Notes on a minibinder for a YokE-like PH domain

The surface covered by the binder had two parts: a loop of greasy side chains flanked by lysines, and a neighbouring patch of strands and loops that ran up to the start of a helix. It belonged to a YokE-like PH domain-containing protein from an unclassified Ruminococcus, and the sequence used may be just one domain of that protein.

Target sequence: MNRAYLDSLPEVRNKYGFQLKDDEKVVFTCKLAVFGTSQGAMLGGDNTVFALTNQRIMANNGRGIWCVSISDEDIAGYSLVNKGKFIFKERYALVMLKDLLAYGEDGELTLDGFRFYFSKRNEAAFDAIMQQVMQ

Starting binder, a helical design of 82 residues: GESALEKAYKSLPKEAKEEIKKVYRDFKLTAEEKAAKIREVIQKNAPKDILKEYEEADKKAREAGYSAEEYGIVIAVLILDD

A model of the two together, with the target as the first chain:
Amino acid sequence: MNRAYLDSLPEVRNKYGFQLKDDEKVVFTCKLAVFGTSQGAMLGGDNTVFALTNQRIMANNGRGIWCVSISDEDIAGYSLVNKGKFIFKERYALVMLKDLLAYGEDGELTLDGFRFYFSKRNEAAFDAIMQQVMQ
Amino acid sequence: GESALEKAYKSLPKEAKEEIKKVYRDFKLTAEEKAAKIREVIQKNAPKDILKEYEEADKKAREAGYSAEEYGIVIAVLILDD
Repeated sequence: MNRAYLDSLPEVRNKYGFQLKDDEKVVFTCKLAVFGTSQGAMLGGDNTVFALTNQRIMANNGRGIWCVSISDEDIAGYSLVNKGKFIFKERYALVMLKDLLAYGEDGELTLDGFRFYFSKRNEAAFDAIMQQVMQ
Repeated sequence: GESALEKAYKSLPKEAKEEIKKVYRDFKLTAEEKAAKIREVIQKNAPKDILKEYEEADKKAREAGYSAEEYGIVIAVLILDD
């Protein structure tokens, strides 16, 4: 993955107050319509805030913070999904993980990726960055 | 292409769109209750020709097994896009 590209991007204001690591900057941030697992289970609704930094993908669903390091060790793949028919035309960004992530009250649930549902404008902006990151 | 639900939502007057937002954000409602109330707002407010297309597509989606949760996701994106 092209981390140097992320480092080259201008910093944007950390509008939603994500806690950042040293040398970490926000390069894109917005609200989400929906935040979910790769299989479509809902993790958060329209109260979910999102950030892309030069190091991580982050989401805060109001109950907790979800982070994924932007690295070959953690990310298995990225795609922009467009599916559905009739009244159900769905568009979302899909980030697949190399390892299962445990969650739930006692860690009894697992997921292998995330769906990020953006506004049309924010989806295009995020996808443009990720296309460069993923090459 | 623009889906029948997207066309119907865009056809709505501002007041109807605000009602849909209120219903969607009501944490006391189940996904099924939200979907039913949002469908009612569309049925009451959409132009006749758009409503006919929407109702046909909505019936087909329900017969194909699409859930109230999936309906809600599409609505959430339309709200955010607006």

Every structure and every verdict on binding here came from computation, with nothing measured. The target's greasy loop centred on Phe86, Ile87 and Phe88, while the neighbouring patch included its Lys31 to Val34 and Tyr117 to Lys120. Each mutant was made from, and compared with, the best design up to that point, called the working design.

Mutant 1. Should p.Ala61Ser + p.Leu80Met be adopted, the prediction ran, the target would be held more tightly. Ser61, in binder helix 4, kept alanine's packing against target Ile87 and Phe88 and added a hydrogen bond to the Ile87 backbone. In helix 5, the flexible Met80 still covered target Leu32, Ala33 and Ser119 but exchanged Phe118 for Lys31. Either substitution could have supplied the gain, and both entered the working design.

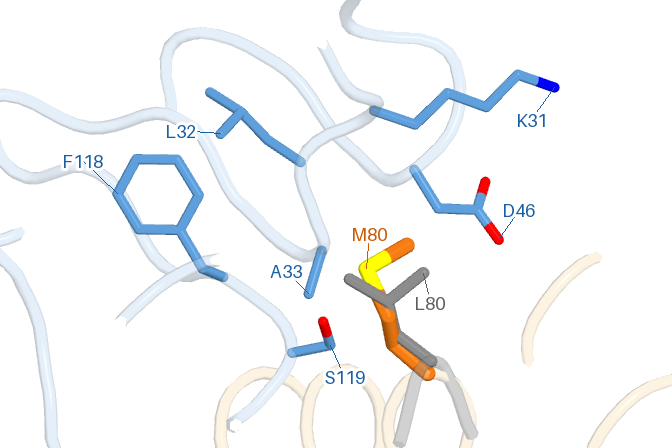
Close-up of p.Leu80Met near target Lys31, Leu32, Ala33, Phe118 and Ser119, with the old side chain gray, the new one orange and target residues blue. Only one of the repeated predictions is pictured each time, with dashes for its possible hydrogen bonds; the discussion ignores those that don't recur across predictions.

Mutant 2. The predicted grip of the p.Arg25His + p.Tyr66Val variant tightened. In binder helix 2, a salt bridge to target Asp46 became a hydrogen bond. Val66, in a loop, kept tyrosine's contact with target Phe88 and also met Lys85. Elsewhere, binder Glu70 formed a salt bridge with that lysine, and binder Ala4 made a backbone hydrogen bond with target Ile87. The smaller valine may have let the target loop settle closer, though its effect was not isolated. Both substitutions were carried forward.

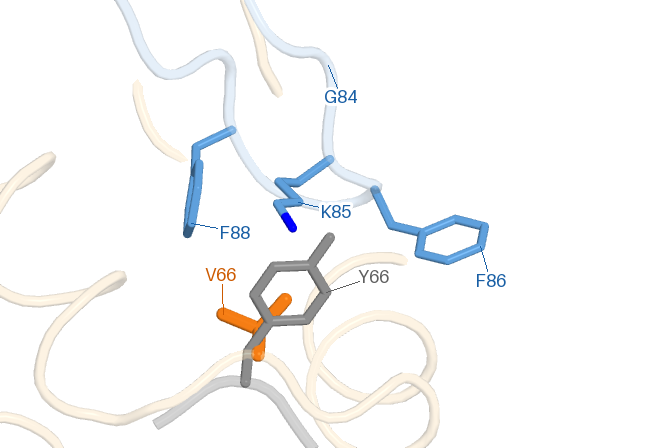
Close-up of p.Tyr66Val with target Gly84, Lys85, Phe86 and Phe88.

Mutant 3. With p.Asp81Asn in place, the binder was expected to bind about the same. Near the end of helix 5, asparagine reproduced aspartate's packing on target Ser119 and Lys120 and its hydrogen bond to the Lys120 backbone. The two side chains have nearly the same shape, so the negative charge seemed dispensable. The working design kept Asp81.

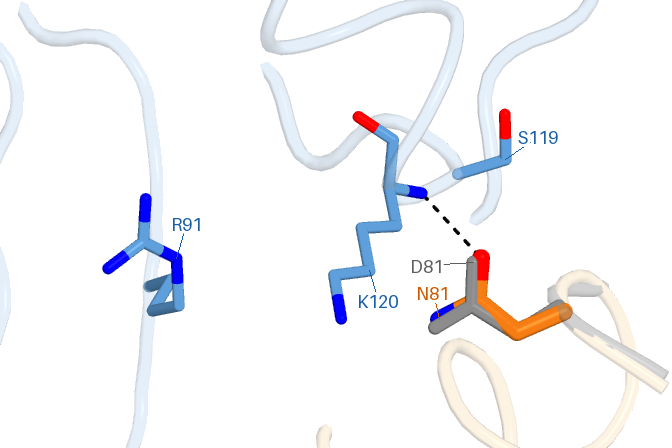
Close-up of p.Asp81Asn with target Arg91, Ser119 and Lys120.

Mutant 4. The p.Glu69Lys variant was essentially unchanged in predicted binding. Neither side chain at this helix 5 position made lasting contact with the target, which probably explained why even a charge reversal was tolerated. It was not retained.

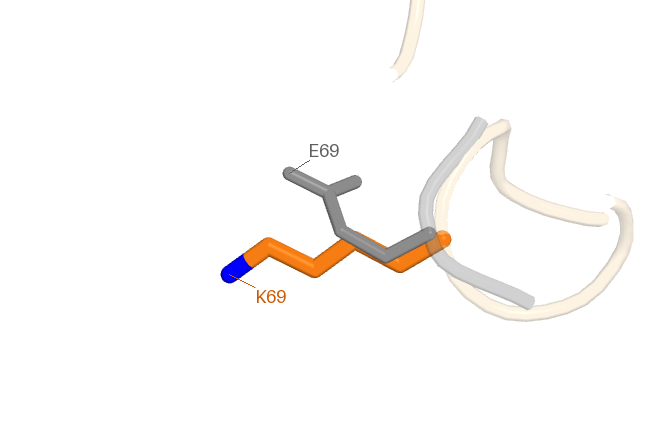
Close-up of p.Glu69Lys, with no target residue near enough to be drawn.

Mutant 5. Were p.Asp81Ser adopted, the modelled hold on the target would be weaker. Serine preserved the hydrogen bond to the backbone of target Lys120 and the contact with Ser119, but no longer packed against the lysine. Binder Glu70 also lost its salt bridge. Since neutral asparagine had been tolerated, serine's shorter reach was a likelier cause than the missing charge. Asp81 stayed.

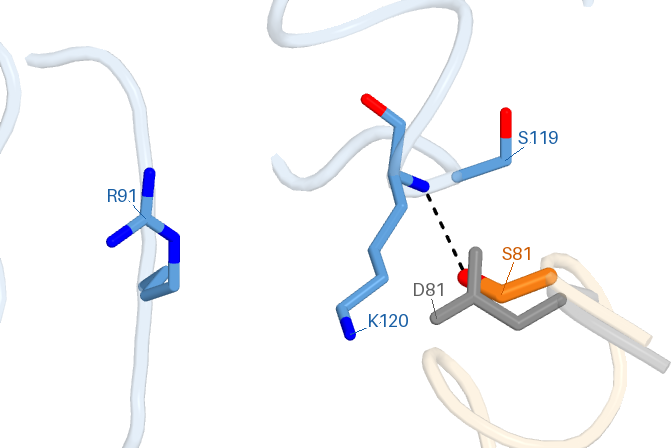
Close-up of p.Asp81Ser beside target Arg91, Ser119 and Lys120.

Mutant 6. The computed grip of the p.Ile73Leu variant loosened. From helix 5, isoleucine had touched both Val34 and Tyr117 of the target, whereas leucine touched only Val34. These isomers differ in where they branch, so the site apparently asked for a particular shape as well as hydrophobicity. Ile73 was kept.

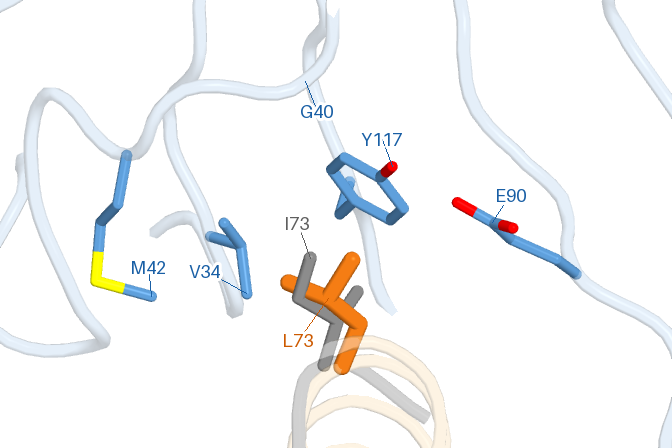
Close-up of p.Ile73Leu with target Val34, Met42, Glu90 and Tyr117.

Mutant 7. With p.Ala64Val in place, predicted binding stayed about level. Both residues packed on target Phe86 from helix 4, and valine's two extra carbons found no new partner. The working design was left alone.

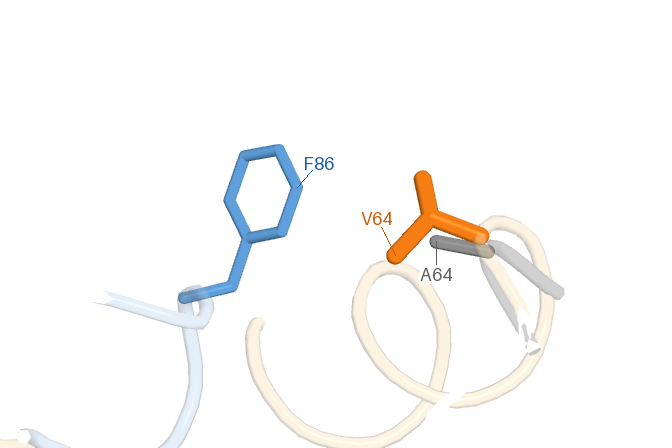
Close-up of p.Ala64Val with target Phe86.

Mutant 8. In binding terms, p.Tyr54Ala + p.Met80Ala was predicted to be impaired. Shortening Tyr54, in helix 4, removed its contact with target Ile87, and binder Ala4 and Leu5 lost their backbone hydrogen bonds to that residue too. Ala80 still touched target Ala33 and Ser119 but fell short of Lys31 and Leu32. Both parts of the interface had thinned, so the cost could not be assigned to one, and the pair was dropped.

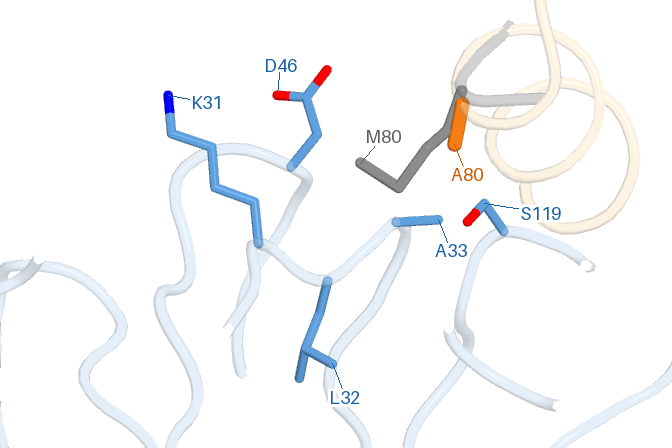
Close-up of p.Met80Ala with target Lys31, Leu32, Ala33 and Ser119.

Mutant 9. Should p.Ala76Gly be adopted, the target was expected to be held about as tightly as before. In helix 5, Ala76 had only grazed target Ala33 and Val34, and glycine grazed Ala33 alone. The methyl group seemed to contribute little, but removing it offered no advantage, so alanine remained.

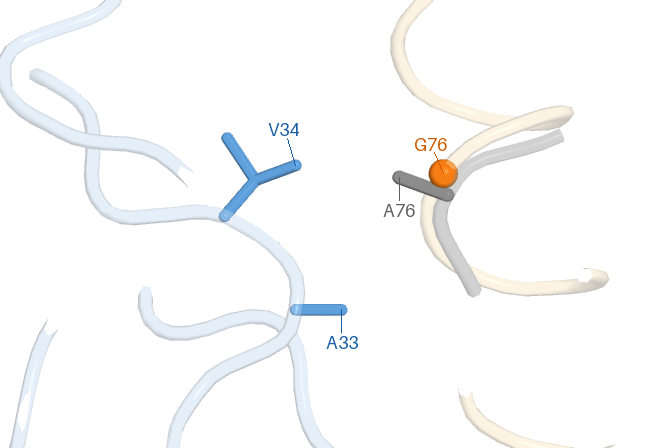
Close-up of p.Ala76Gly with target Ala33 and Val34.

Mutant 10. The predicted grip of p.Glu6Trp + p.Asp81Tyr loosened sharply. Both original residues had engaged target Lys120, Glu6 through a salt bridge from helix 1 and Asp81 through packing and a hydrogen bond. The mutant could not be placed reliably on the target, so its contacts were unknown. Two large aromatics may have crowded a site suited to smaller polar groups. Neither was kept.

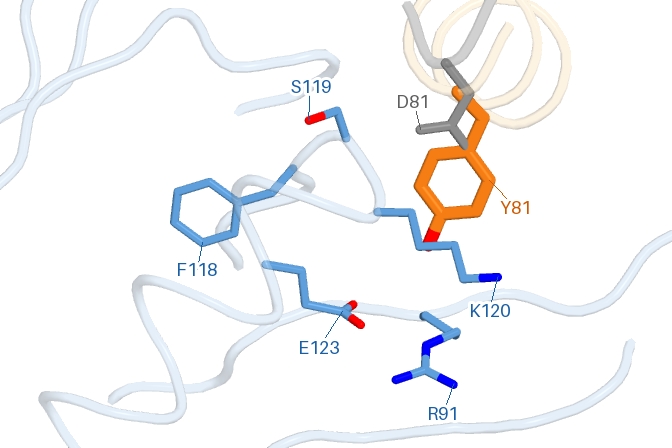
Close-up of p.Asp81Tyr with target Arg91, Phe118, Ser119 and Lys120.

Mutant 11. With p.Tyr54Trp + p.Val74Ile in place, the binder was expected to bind far worse. Ile74, in helix 5, packed on target Phe88 as valine had, but Trp54 only brushed target Ile87. The backbone hydrogen bonds from binder Ala4 and Leu5 to Ile87 disappeared again. With a smaller and a larger residue at position 54 both accompanying that loss, tyrosine looked like a close fit, although neither was tested alone. The pair was rejected.

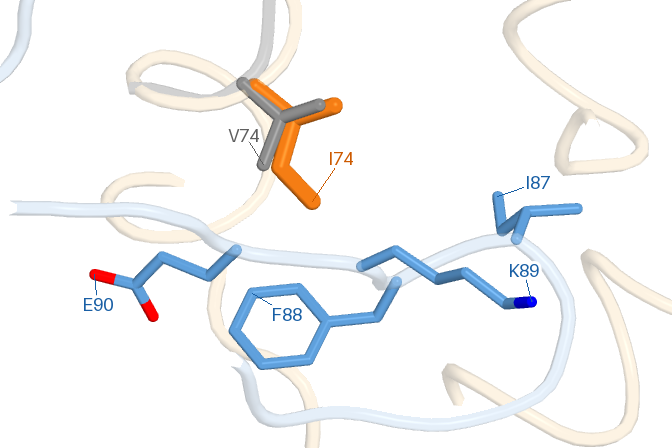
Close-up of p.Val74Ile with target Ile87, Phe88, Lys89 and Glu90.

Mutant 12. For p.Gly1Met + p.Leu5Trp, computed binding was severely impaired. At the binder's N terminus, Met1 lost the backbone hydrogen bond that glycine had made to target Lys89. Trp5, in helix 1, still packed on target Ile87 and Phe88, yet neither it nor Ala4 bonded to the Ile87 backbone. Such bonds need close, well-aligned chains, and the added bulk may have pushed them apart. The working design stood.

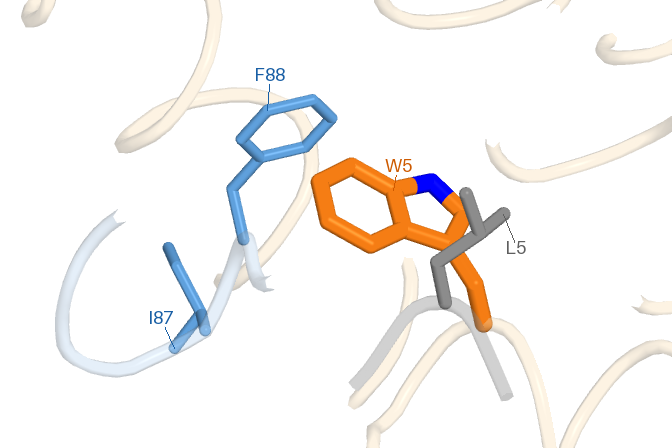
Close-up of p.Leu5Trp with target Ile87 and Phe88.

Mutant 13. Were p.Glu70Asp + p.Ala76Ile adopted, the target would be held more weakly, according to the prediction. Asp70, in helix 5, kept the salt bridge to target Lys85, remained near the like-charged Glu90 and added packing on Phe88. Ile76 packed against target Ala33 and Asp46. These gains did not explain the decline, though a greasy group beside a carboxylate might have been costly. Both substitutions were discarded.

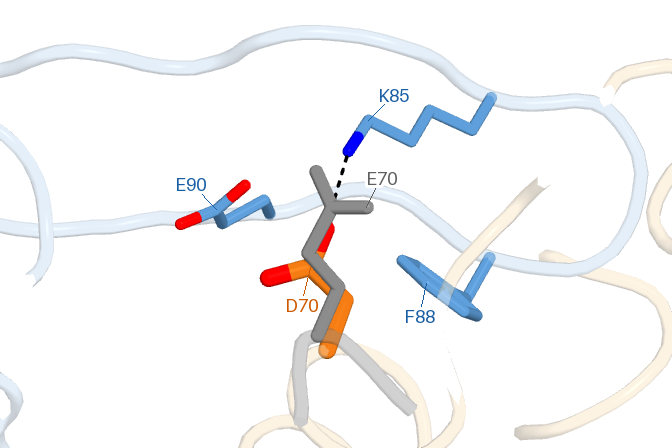
Close-up of p.Glu70Asp with target Lys85, Phe88 and Glu90.

Mutant 14. The modelled grip of p.His25Arg + p.Lys60Gln slackened. Arginine restored the original salt bridge to target Asp46, and Gln60, in helix 4, packed on target Phe86 as lysine had. The contacts offered no clear cause, but regaining a salt bridge had not guaranteed a better score for the design. His25 and Lys60 stayed.

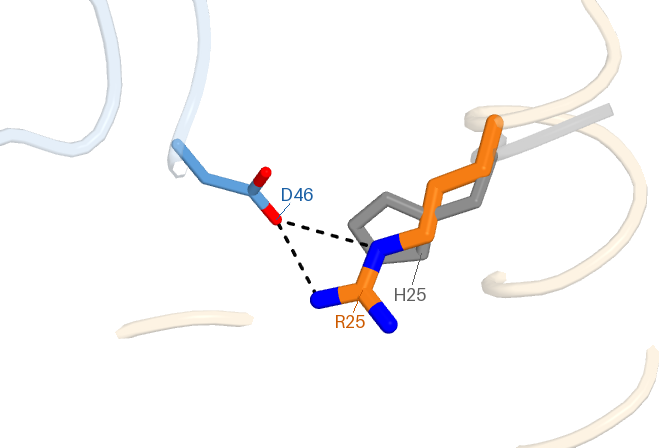
Close-up of p.His25Arg with target Asp46.

Mutant 15. With p.Leu5Met + p.Tyr71Phe in place, the binder was predicted to bind worse. Met5 lost leucine's packing on target Ile87 and Phe88 along with its backbone hydrogen bond, and binder Ala4 and Tyr54 also let go of Ile87. Position 71, in helix 5, touched the target only lightly with either ring. This cast suspicion on methionine, without proving it responsible. Neither substitution was carried forward.

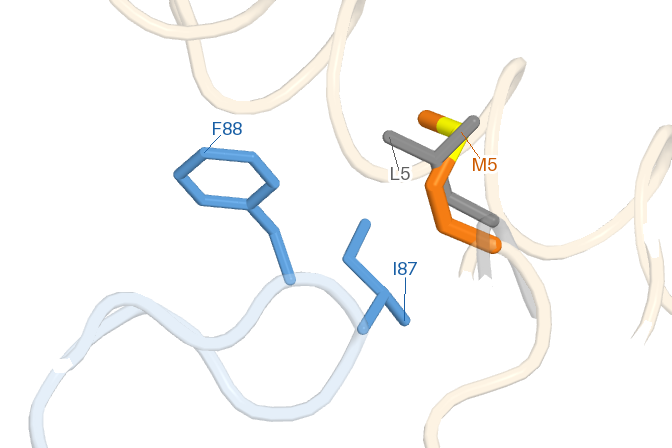
Close-up of p.Leu5Met with target Ile87 and Phe88.

Mutant 16. Predicted binding of the p.Ser3Ile + p.Ala57Tyr variant was greatly impaired. In the binder's N-terminal loop, Ser3 had hydrogen-bonded to the backbone of target Ile87 and packed on Phe88, whereas isoleucine merely skimmed Ile87. Tyr57, in helix 4, kept alanine's contact with Ile87 and also reached Phe88. Although some contacts formed elsewhere, binder Gly1, Ala4 and Leu5 all lost their backbone hydrogen bonds, suggesting a displaced N terminus. The pair was set aside.

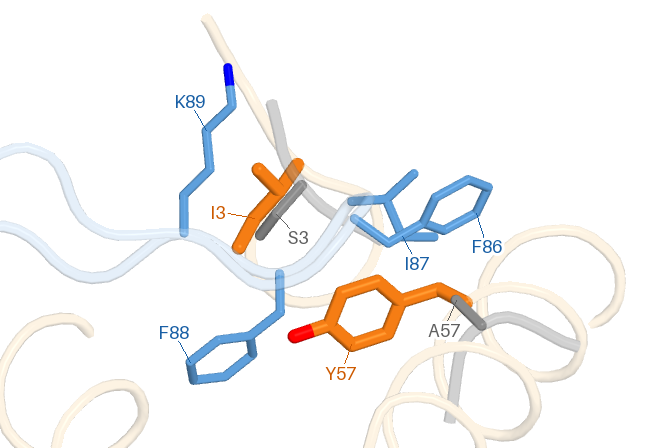
Close-up of p.Ser3Ile + p.Ala57Tyr with target Phe86, Ile87, Phe88 and Lys89.

Mutant 17. Should p.Glu70Ile + p.Met80Gln be adopted, the expected hold on the target would be much weaker. Ile70 exchanged the salt bridge with target Lys85 for packing on Phe88. Gln80 hydrogen-bonded to the backbone of target Leu32, Ala33 and Ser119, but gave up packing on Lys31 and Leu32. Burying an amide means stripping away its water, so the new bonds may not have repaid the lost packing and charge pair. Glu70 and Met80 remained.

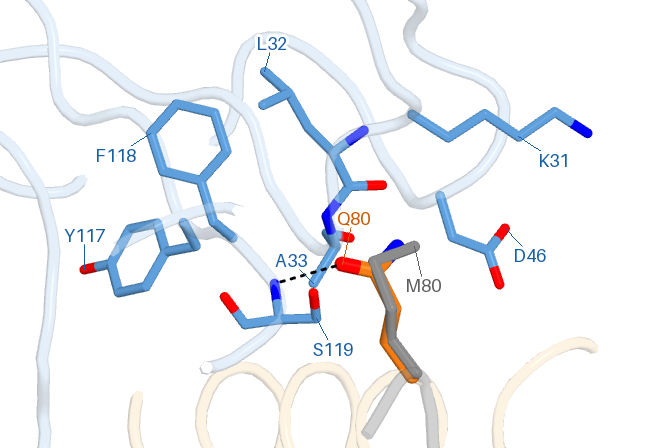
Close-up of p.Met80Gln with target Lys31, Leu32, Ala33 and Ser119.

Mutant 18. With p.Ser3Ile alone, the predicted grip tightened. Ile3 itself hardly touched target Ile87, and the hydrogen bonds of binder Gly1, Ser3 and Ser61 were lost. However, binder Glu2 now packed on target Gly84 and Phe86 and paired backbone to backbone with Phe86, while Ala4 and Leu5 kept their bonds. Isoleucine favors extended conformations and may have helped its neighbour lie along the target loop. The result also implicated Tyr57, alone or in combination, in the decline of mutant 16. Ile3 joined the working design.

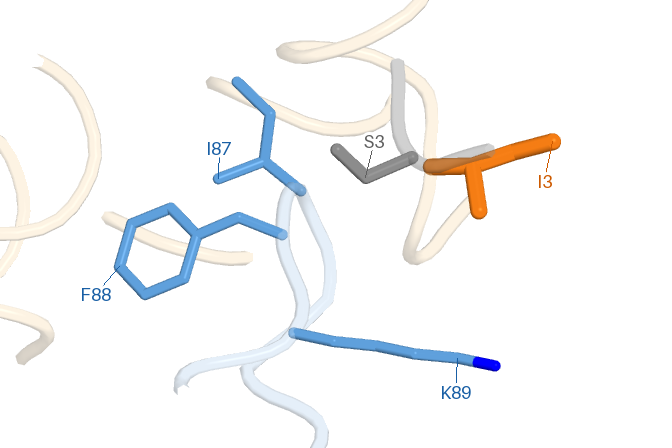
Close-up of p.Ser3Ile with target Ile87, Phe88 and Lys89.

Mutant 19. With p.Tyr54Val + p.Ala76Tyr in place, far weaker binding was predicted. No trustworthy arrangement of the complex emerged, so any explanation was tentative. Valine may have failed to replace tyrosine against target Ile87, and Tyr76 may have been too large for the space by target Ala33 and Val34. Neither was adopted.

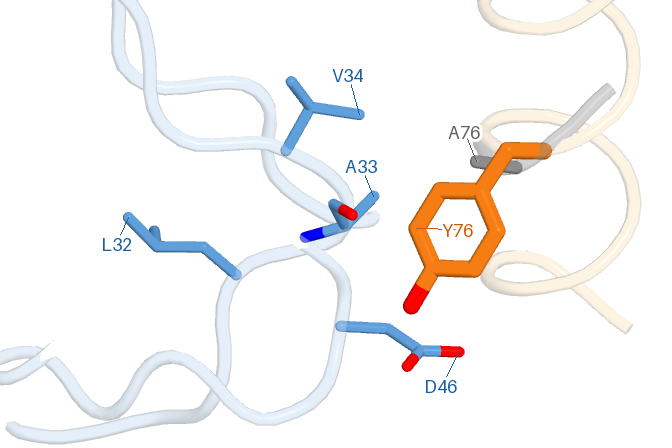
Close-up of p.Ala76Tyr, laid onto the earlier design's pose, with target Leu32, Ala33, Val34 and Asp46.

The best design overall was mutant 18, carrying p.Ser3Ile + p.Arg25His + p.Ala61Ser + p.Tyr66Val + p.Leu80Met. It was predicted to bind far better than the starting design, with a confidently modelled interface.

Final sequence: GEIALEKAYKSLPKEAKEEIKKVYHDFKLTAEEKAAKIREVIQKNAPKDILKEYEEADKKSREAGVSAEEYGIVIAVLIMDD

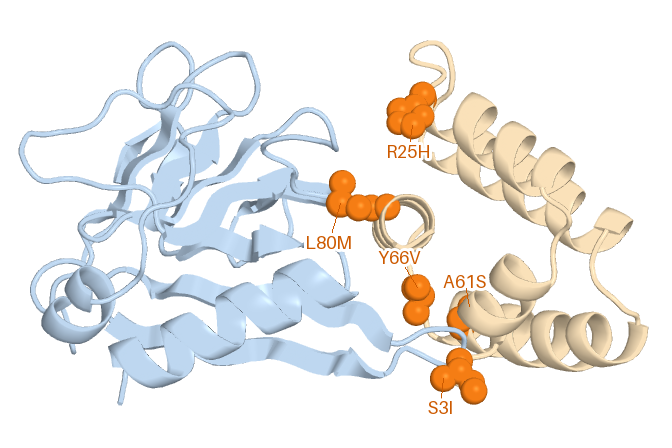
The whole final complex, with the target pale blue, the binder pale orange and the side chains that differ from the start as orange spheres.

Above all, the predictions favored a close fit around the target's Phe86, Ile87 and Phe88. Binder Glu2, Ala4 and Leu5 paired with that loop through their backbones, apparently helped by isoleucine at position 3. Around it, the favored binder side chains were leucine at 5, tyrosine at 54, small residues at 57 and 61, and valine at 66 and 74, with glutamate at 70 to meet target Lys85.

On the neighbouring patch, the predictions favored isoleucine at binder position 73, spanning target Val34 and Tyr117, and the long, nonpolar methionine at 80. Position 76 did best when small, and His25 served opposite target Asp46. Target Lys120 was well met by binder Glu6 and by aspartate or asparagine at 81.

The substitutions to avoid, as modelled, were leucine at binder position 73, serine at 81, and any that broke the backbone pairing of Ala4 and Leu5 with target Ile87. Every mutant that put a new tryptophan or tyrosine into the interface was also predicted to bind far worse, although each carried a second substitution.